The target is the growth inhibitor PemK from Actinomycetes.

Target sequence: MTSGSVPTAHRARKVVYAPDLDGRADPGEVVWTWVVYEDDPTRGKDRPVLVVGRDRHTLLGLMLSSQTHHHDDPAWVGIGVGPWDYEGRPSWVRLDRVLDVPEEGIRREGAILDRALFDVVAARLRNSYSWS

Starting minibinder: MTPEELRAIIDDPSIEGEAVVVAFLKFLKELKASGKLTEEQAAEFKYRAEMADIMREEDPPPSPEAKREFRAVLRRLLARVKRALGL

Here is the predicted structure of the unmutated complex.
């Protein structure tokens, strides 16, 4: 169950595209996690999240959104269309906040972000948020 | 924009949810630019407003409860911003 996020620089680490490393959810995979409402932790919804790191059994994830106003916000970067959006809408990931996602509670559908698009995300993490 | 003008936007059911969030974000940007919020305050309030919008997004149409919750979250967030301003 995922209930909050932290500034992305506070989780800075080495980022490596590795979606097929060990059969677990690793950087490059989009997974679904239960995100609770901030003001009511008994309620929530399933949201897609791009895995960009791992600390033991906790994944580090970036939240996805299809709202088009993100195009003009440098805290978001476009990742195109993929199987994580049934309607085929383009998606953005937020760069300035990272979710600590318990690995045990995720849902996986095998959605992998192309390396080229992941490399764009990784470059932004390195250049703007102190990742390596 | 004033907090009262933003509250009126939040309370107007004819204004689409994305437009409400965009108005809220503009309000926060203006407060940061004028020095009334610190960088950290503005970033936190922006995050909370964007999360309310993200939680409104659904593949199926949003439930009546989700629509009410979105606006309720933004009302509470505006109250937090007003307290940070000393209002």
């Amino acid at each position: 169950m995922t209930s909050g996020s932290v500034p992305t620089a506070h989780r800075a680490r080495k980022v490596v595209y590795a979606p097929d490393l060990d059969g677990r959810a690793d950087p490059g995979e989009v997974v679904w996690t239960w995100v609770v409402y901030e003001d009511d932790p008994t309620r929530g919804k399933d949201r897609p999240v791009l895995v960009v790191g791992r600390d033991r059994h906790t994944l580090l994830g970036l939240m996805l959104s299809s709202q088009t106003h993100h195009h003009d916000d440098p805290a978001w970067v476009g990742i195109g269309v993929g199987p994580w959006d049934y309607e085929g809408r383009p998606s953005w990931v937020r760069l300035d906040r990272v979710l600590d996602v318990p690995e045990e509670g995720i849902r996986r559908e095998g959605a992998i972000l192309d390396r080229a698009l992941f490399d764009v995300v990784a470059a932004r993490l390195r250049n703007s948020y102190s990742w390596s | 924009m004033t907090p009262e003008e933003l509250r009126a936007i939040i309370d107007d059911p004819s204004i689409e949810g994305e437009a409400v969030v965009v108005a809220f974000l503009k309000f926060l940007k203006e407060l940061k630019a004028s020095g009334k919020l610190t960088e950290e305050q503005a970033a936190e309030f922006k995050y909370r407003a964007e999360m309310a919008d993200i939680m409104r997004e659904e593949d199926p149409p949003p439930s009546p409860e989700a629509k009410r919750e979105f606006r309720a979250v933004l009302r509470r967030l505006l109250a937090r911003v007003k307290r940070a301003l000393g209002l």

All structures and outcomes here are computed predictions, untested by experiment.

What is the net effect on binding of the binder edit Glu50Leu?

Prediction: a large loss. Glu50, on the binder's third helix, forms a salt bridge with the target's Arg94 and rests against Trp76. Leucine cannot pair with arginine, which may be why the model finds no reliable binding arrangement.

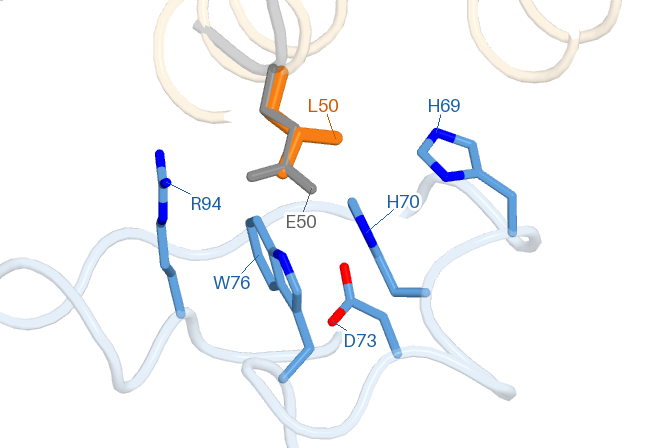
Glu50Leu with Trp76 and Arg94, showing the old side chain in gray, the new one in orange and target residues in blue. The close-ups each come from a single predicted structure, whose polar contacts are dashed; the description keeps to bonds found in a majority of the models.

Is Ile54Arg an upgrade over the running best?

Prediction: no, a major downgrade. Ile54, a turn further along, nestles against the target's Arg47, Met63 and Trp76. The variant's placement is uncertain, but a long, positive side chain probably suits neither the greasy surface nor the neighboring arginine.

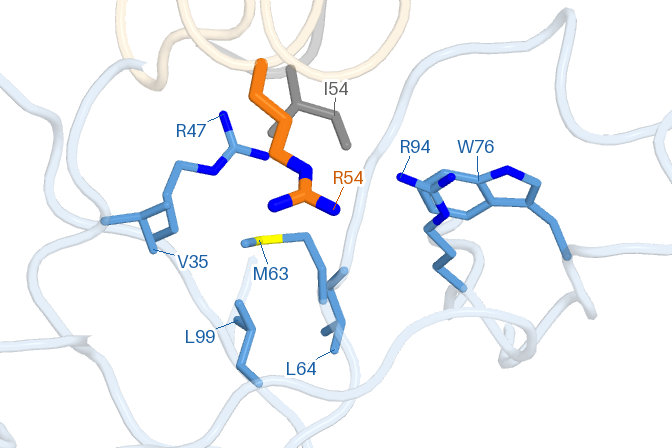
Ile54Arg with the target's Arg47, Met63 and Trp76.

Does Leu25Trp + Val73Glu leave binding unchanged?

Prediction: no, binding goes down. Leu25, on the second helix, only grazes the target's His69, and Val73, on the fourth, only grazes Asp39. The complex becomes uncertain. Tryptophan's bulk or repulsion between glutamate and Asp39 could be responsible.

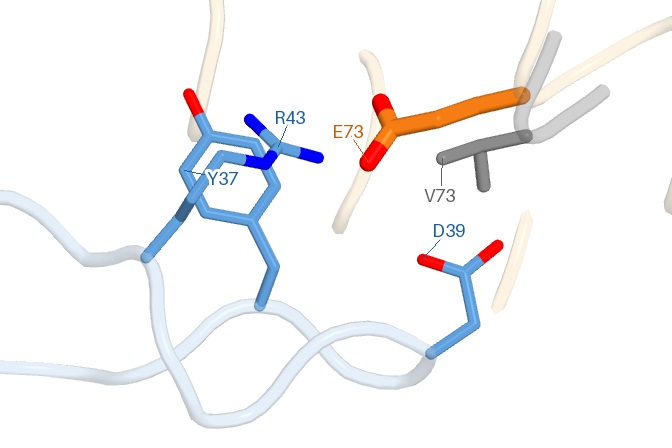
Val73Glu with the target's Tyr37, Asp39 and Arg43.

What does Asp59Tyr do to binding overall?

Prediction: a net loss. Asp59, in the loop after the third helix, pairs with the target's Arg89, though it also lies near the negative Asp85. Tyrosine yields no dependable placement, suggesting that the salt bridge outweighs the repulsion.

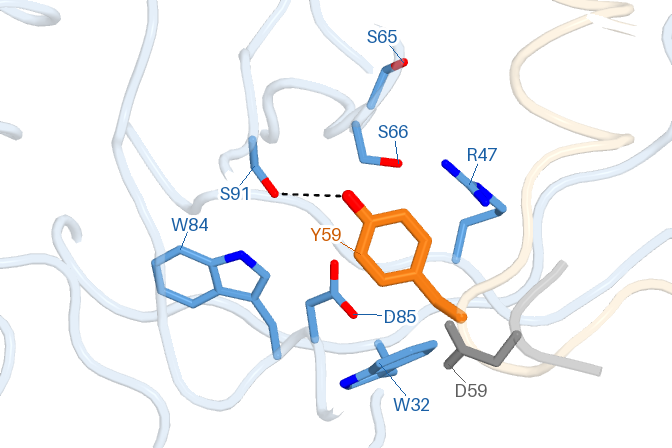
Asp59Tyr with the target's Arg47, Ser66 and Asp85.

Is Asp53Glu an upgrade for binding?

Prediction: yes, and it becomes the running best. From the third helix, Asp53 hardly reaches the target's Gln67 and His69. Glutamate lies against both and hydrogen-bonds to His69. One extra carbon apparently delivers the same charge to a more useful spot.

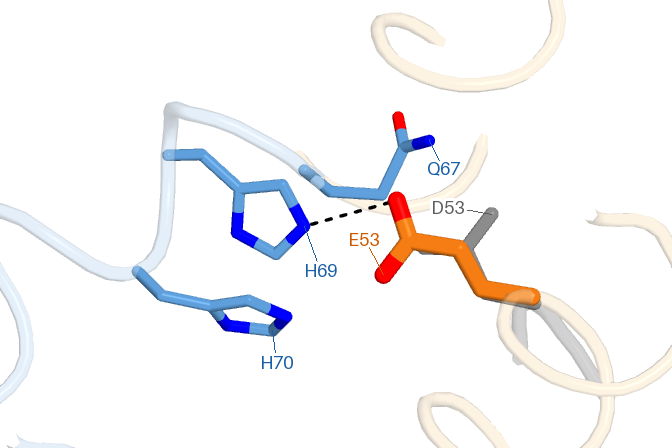
Asp53Glu with the target's Gln67, His69 and His70.

Does Val22Asn + Tyr47Thr leave binding as it is?

Prediction: no, binding falls sharply. On the second helix, Asn22 touches the target's His69 just as valine does. On the third, Tyr47 hydrogen-bonds to the target's Ser5 and spreads across Ser5, Arg94 and Arg97. Threonine keeps Arg97 and makes a backbone hydrogen bond with Arg94, but loses Ser5. The missing ring is a plausible cause, though neither edit is tested alone.

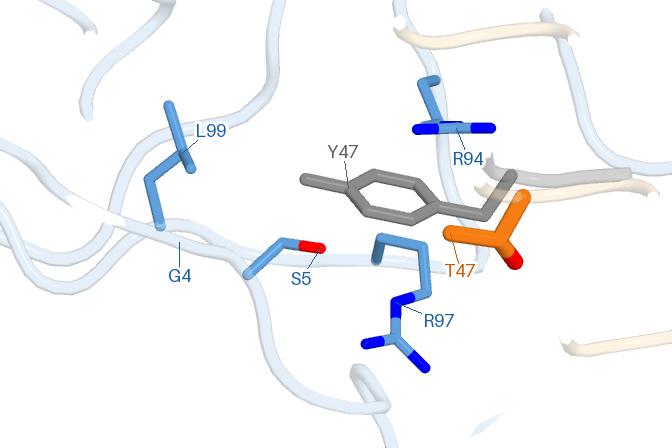
Tyr47Thr with the target's Ser5, Arg94 and Arg97.

What is the net effect of Glu65Asp?

Prediction: essentially none, so the running best stays. Glu65, on the fourth helix, merely brushes the target's Arg43, and the shorter aspartate makes no lasting contact. There seems to be little here to lose.

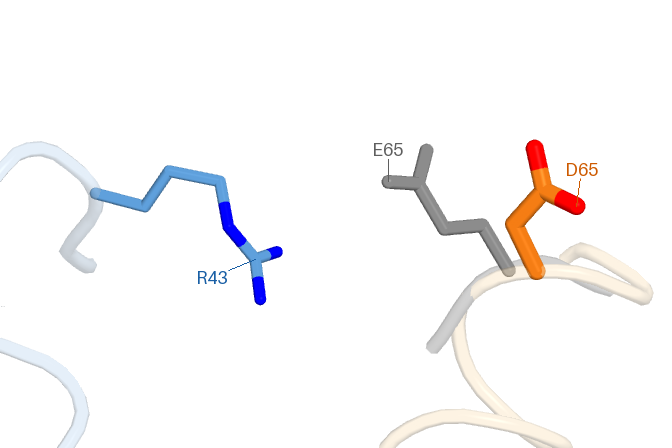
Glu65Asp with the target's Arg43.

Does Glu53Pro + Glu57Arg + Glu65Met improve on the running best?

Prediction: no, it is a steep downgrade, with no trustworthy complex. Proline removes the side chain that bonds to the target's His69 and may disrupt the third helix. Glu57, at that helix's end, pairs with the target's Arg47 and hydrogen-bonds to Ser65 and Gln67, so arginine there could turn attraction into repulsion. Position 65 is peripheral, but the effects cannot be separated.

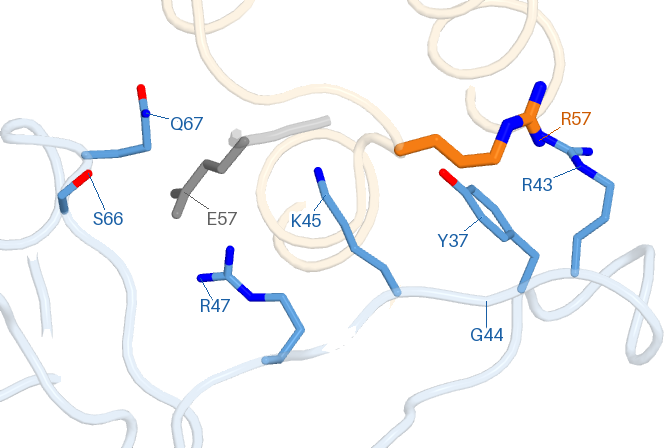
Glu57Arg, laid onto the earlier design's pose, with the target's Lys45, Arg47 and Gln67.

Is binding unchanged by Glu50Tyr?

Prediction: no, it drops heavily, and the placement is unreliable. In the running best, Glu50 both hydrogen-bonds to the target's Trp76 and pairs with Arg94. Tyrosine, like leucine, is uncharged, so this site appears to value an acid despite the target's nearby Asp73.

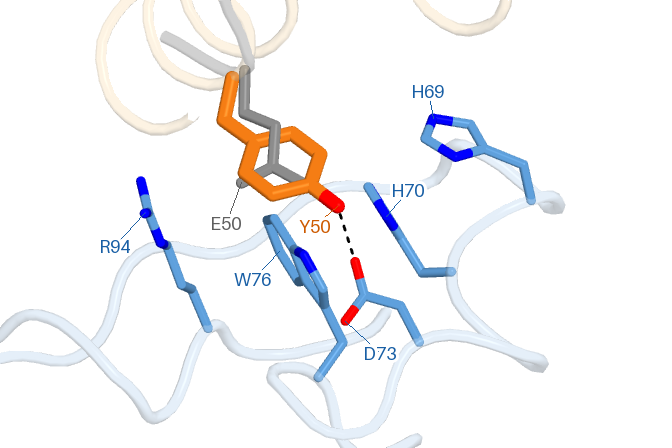
Glu50Tyr with the target's Asp73, Trp76 and Arg94.

How does Ile54Phe + Glu57His + Arg80Tyr affect binding overall?

Prediction: a net loss. Phe54 keeps the target's Arg47 and Met63 and reaches Val35, but leaves Ser65 and Trp76. His57 hydrogen-bonds to the target's Arg89 and still touches Arg47, without the salt bridge. On the fourth helix, Tyr80 gives up arginine's pairing with the target's Glu38. The new contacts seemingly cannot repay the lost charge pairs.

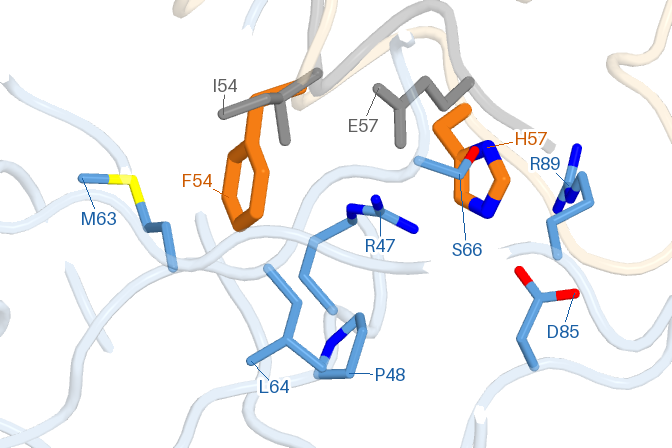
Ile54Phe + Glu57His with the target's Arg47, Met63 and Arg89.

Is Arg48Lys an upgrade?

Prediction: no, a sideways move, and it is not kept. Lysine preserves the third helix's salt bridge to the target's Glu38 and adds some packing against it. Either positive side chain appears to serve.

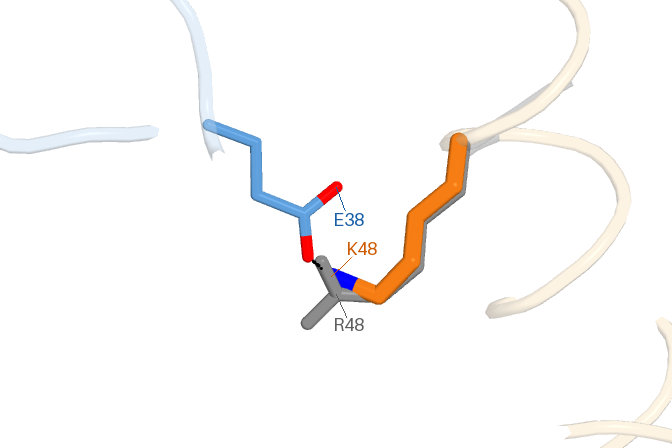
Arg48Lys with the target's Glu38.

Does Arg48Lys + Met51Gln leave binding unchanged?

Prediction: no, binding goes up, and both edits enter the running best. Lys48 again pairs with the target's Glu38. Position 51, in the middle of the third helix, trades methionine's packing against the target's Met63 for a hydrogen bond to Arg94. Since Arg48Lys alone is neutral, glutamine probably supplies the gain.

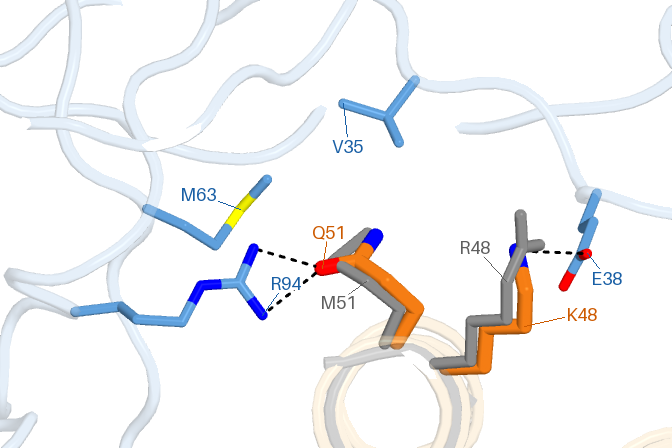
Arg48Lys + Met51Gln with the target's Glu38, Met63 and Arg94.

What is the net effect of Leu25Phe + Gln51Arg + Glu53Lys?

Prediction: a large loss, with no convincing placement. Phenylalanine enlarges a residue that only skims the target's His69. Arg51 puts positive charge where glutamine bonds to the target's Arg94, and Lys53 reverses the charge facing His69. Repulsion is a reasonable guess, though no single edit can be blamed.

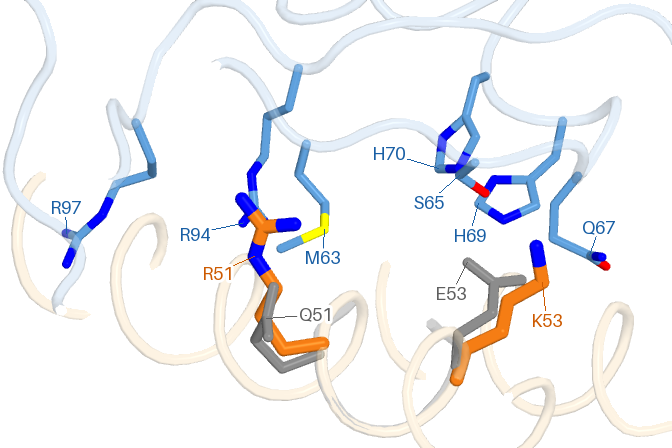
Gln51Arg + Glu53Lys, laid onto the earlier design's pose, with the target's Gln67, His69 and Arg94.

Is Glu44Asp + Glu50Ile + Glu53Asp a step up from the running best?

Prediction: no, a big step down, and the complex is uncertain. Glu44, early in the third helix, pairs with the target's Arg97, which aspartate may struggle to reach. Ile50 removes an acid facing the target's Arg94, and Asp53 undoes the earlier extension toward His69. Both of those echo previous variants, so the damage is probably shared.

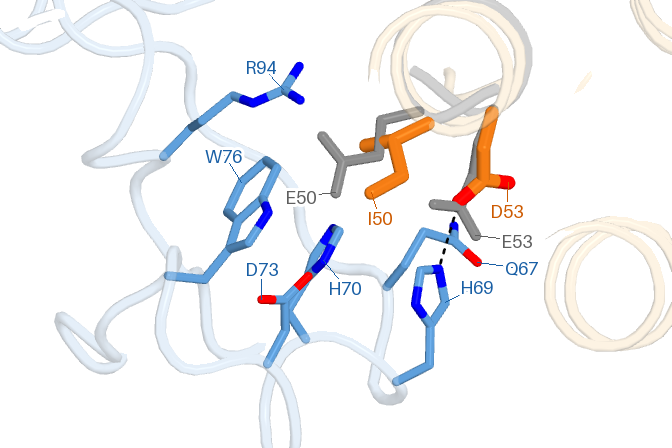
Glu50Ile + Glu53Asp with the target's His69, Trp76 and Arg94.

Does binding stay the same with Gln51Glu + Arg56Tyr + Pro60Asn?

Prediction: no, it rises greatly, giving a new running best. Glu51 turns the hydrogen bond with the target's Arg94 into a salt bridge. Late in the third helix, Tyr56 lies against the target's Tyr37, whereas arginine has no stable partner. In the loop, Pro60 touches the target's Glu87, while Asn60 just brushes Lys45. The binder's Glu58 also takes over from Glu57 in engaging the target's Arg47 and Ser65. Charge pairing, aromatic packing and the rearranged loop may all contribute.

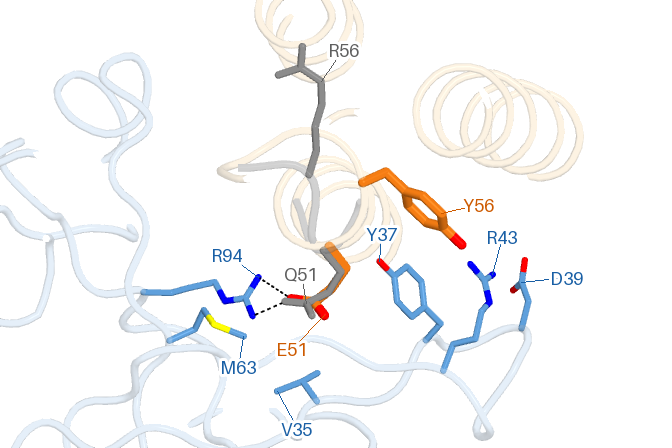
Gln51Glu + Arg56Tyr with the target's Tyr37 and Arg94.

What does Lys46Asn + Glu58Tyr do to binding?

Prediction: a large net loss. On the third helix, Asn46 exchanges a salt bridge with the target's Asp73 for a hydrogen bond to Arg94, and the binder's Glu51 loses its pairing with that arginine. Glu58 pairs with the target's Arg47 and hydrogen-bonds to Ser65 and Ser66, whereas tyrosine rests on Ser66 and bonds to Asp85. Dismantling these charged networks likely explains the drop.

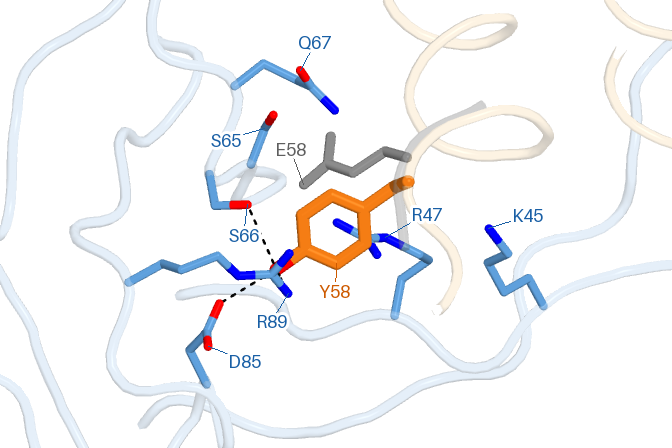
Glu58Tyr with the target's Arg47, Ser65, Ser66 and Asp85.

Is Tyr47Trp + Glu51Met an upgrade over the running best?

Prediction: no, a downgrade. Trp47 extends the packing to the target's Leu99 but loses the hydrogen bond to Ser5. Met51 returns to the target's Met63 and abandons the salt bridge with Arg94. Together, the edits suggest that extra greasy contact does not replace these polar links.

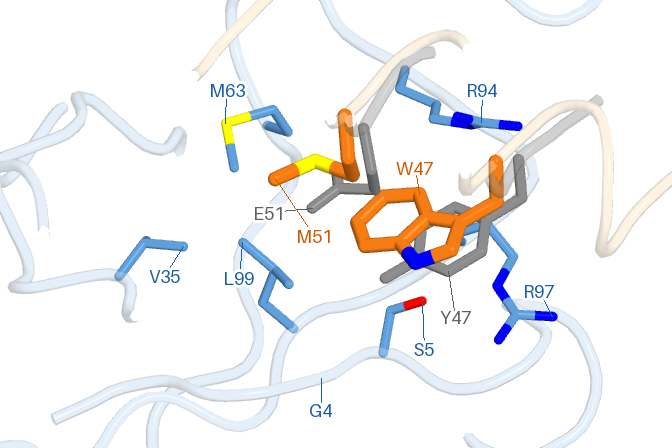
Tyr47Trp + Glu51Met with the target's Ser5, Met63, Arg94 and Leu99.

The best design overall carries Arg48Lys + Met51Glu + Asp53Glu + Arg56Tyr + Pro60Asn and is predicted to bind far better than the starting one.

Final sequence: MTPEELRAIIDDPSIEGEAVVVAFLKFLKELKASGKLTEEQAAEFKYKAEEAEIMYEEDNPPSPEAKREFRAVLRRLLARVKRALGL

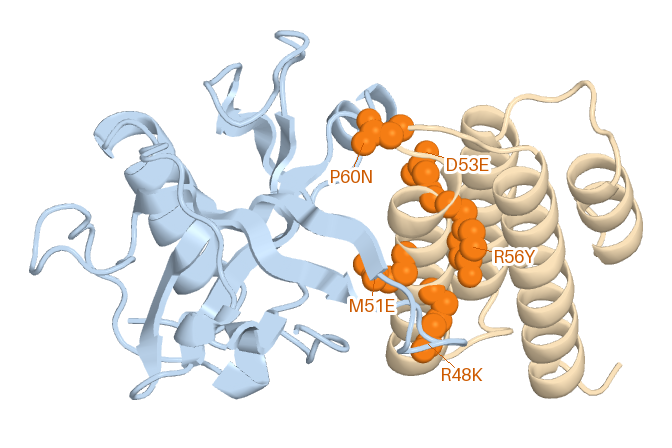
The whole final complex, with the target in pale blue, the binder in pale orange and side chains that differ from the start as orange spheres.

The predictions favor a binder whose third helix and following loop present acids to the target's arginines: Glu44 to Arg97, Glu50 and Glu51 to Arg94, and Glu58 and Asp59 to Arg47, with Asp59 also meeting Arg89. Binder position 53 does best with glutamate, long enough to reach the target's His69. Positive side chains fit opposite the target's acids, with Lys46 facing Asp73 and either lysine or arginine at 48 facing Glu38.

Among these charges, the favored design packs Tyr47 against the target's Ser5, Arg94 and Arg97, Ile54 against Met63, and Met55 and Tyr56 against Tyr37, though Tyr56 is never tested alone. The clearest things to avoid are uncharged replacements for the binder's Glu50 or Asp59 and arginine at 54. On the weaker evidence of combined edits, the predictions also discourage positive charge at binder positions 51, 53 and 57, and trading salt bridges for bulkier neutral side chains.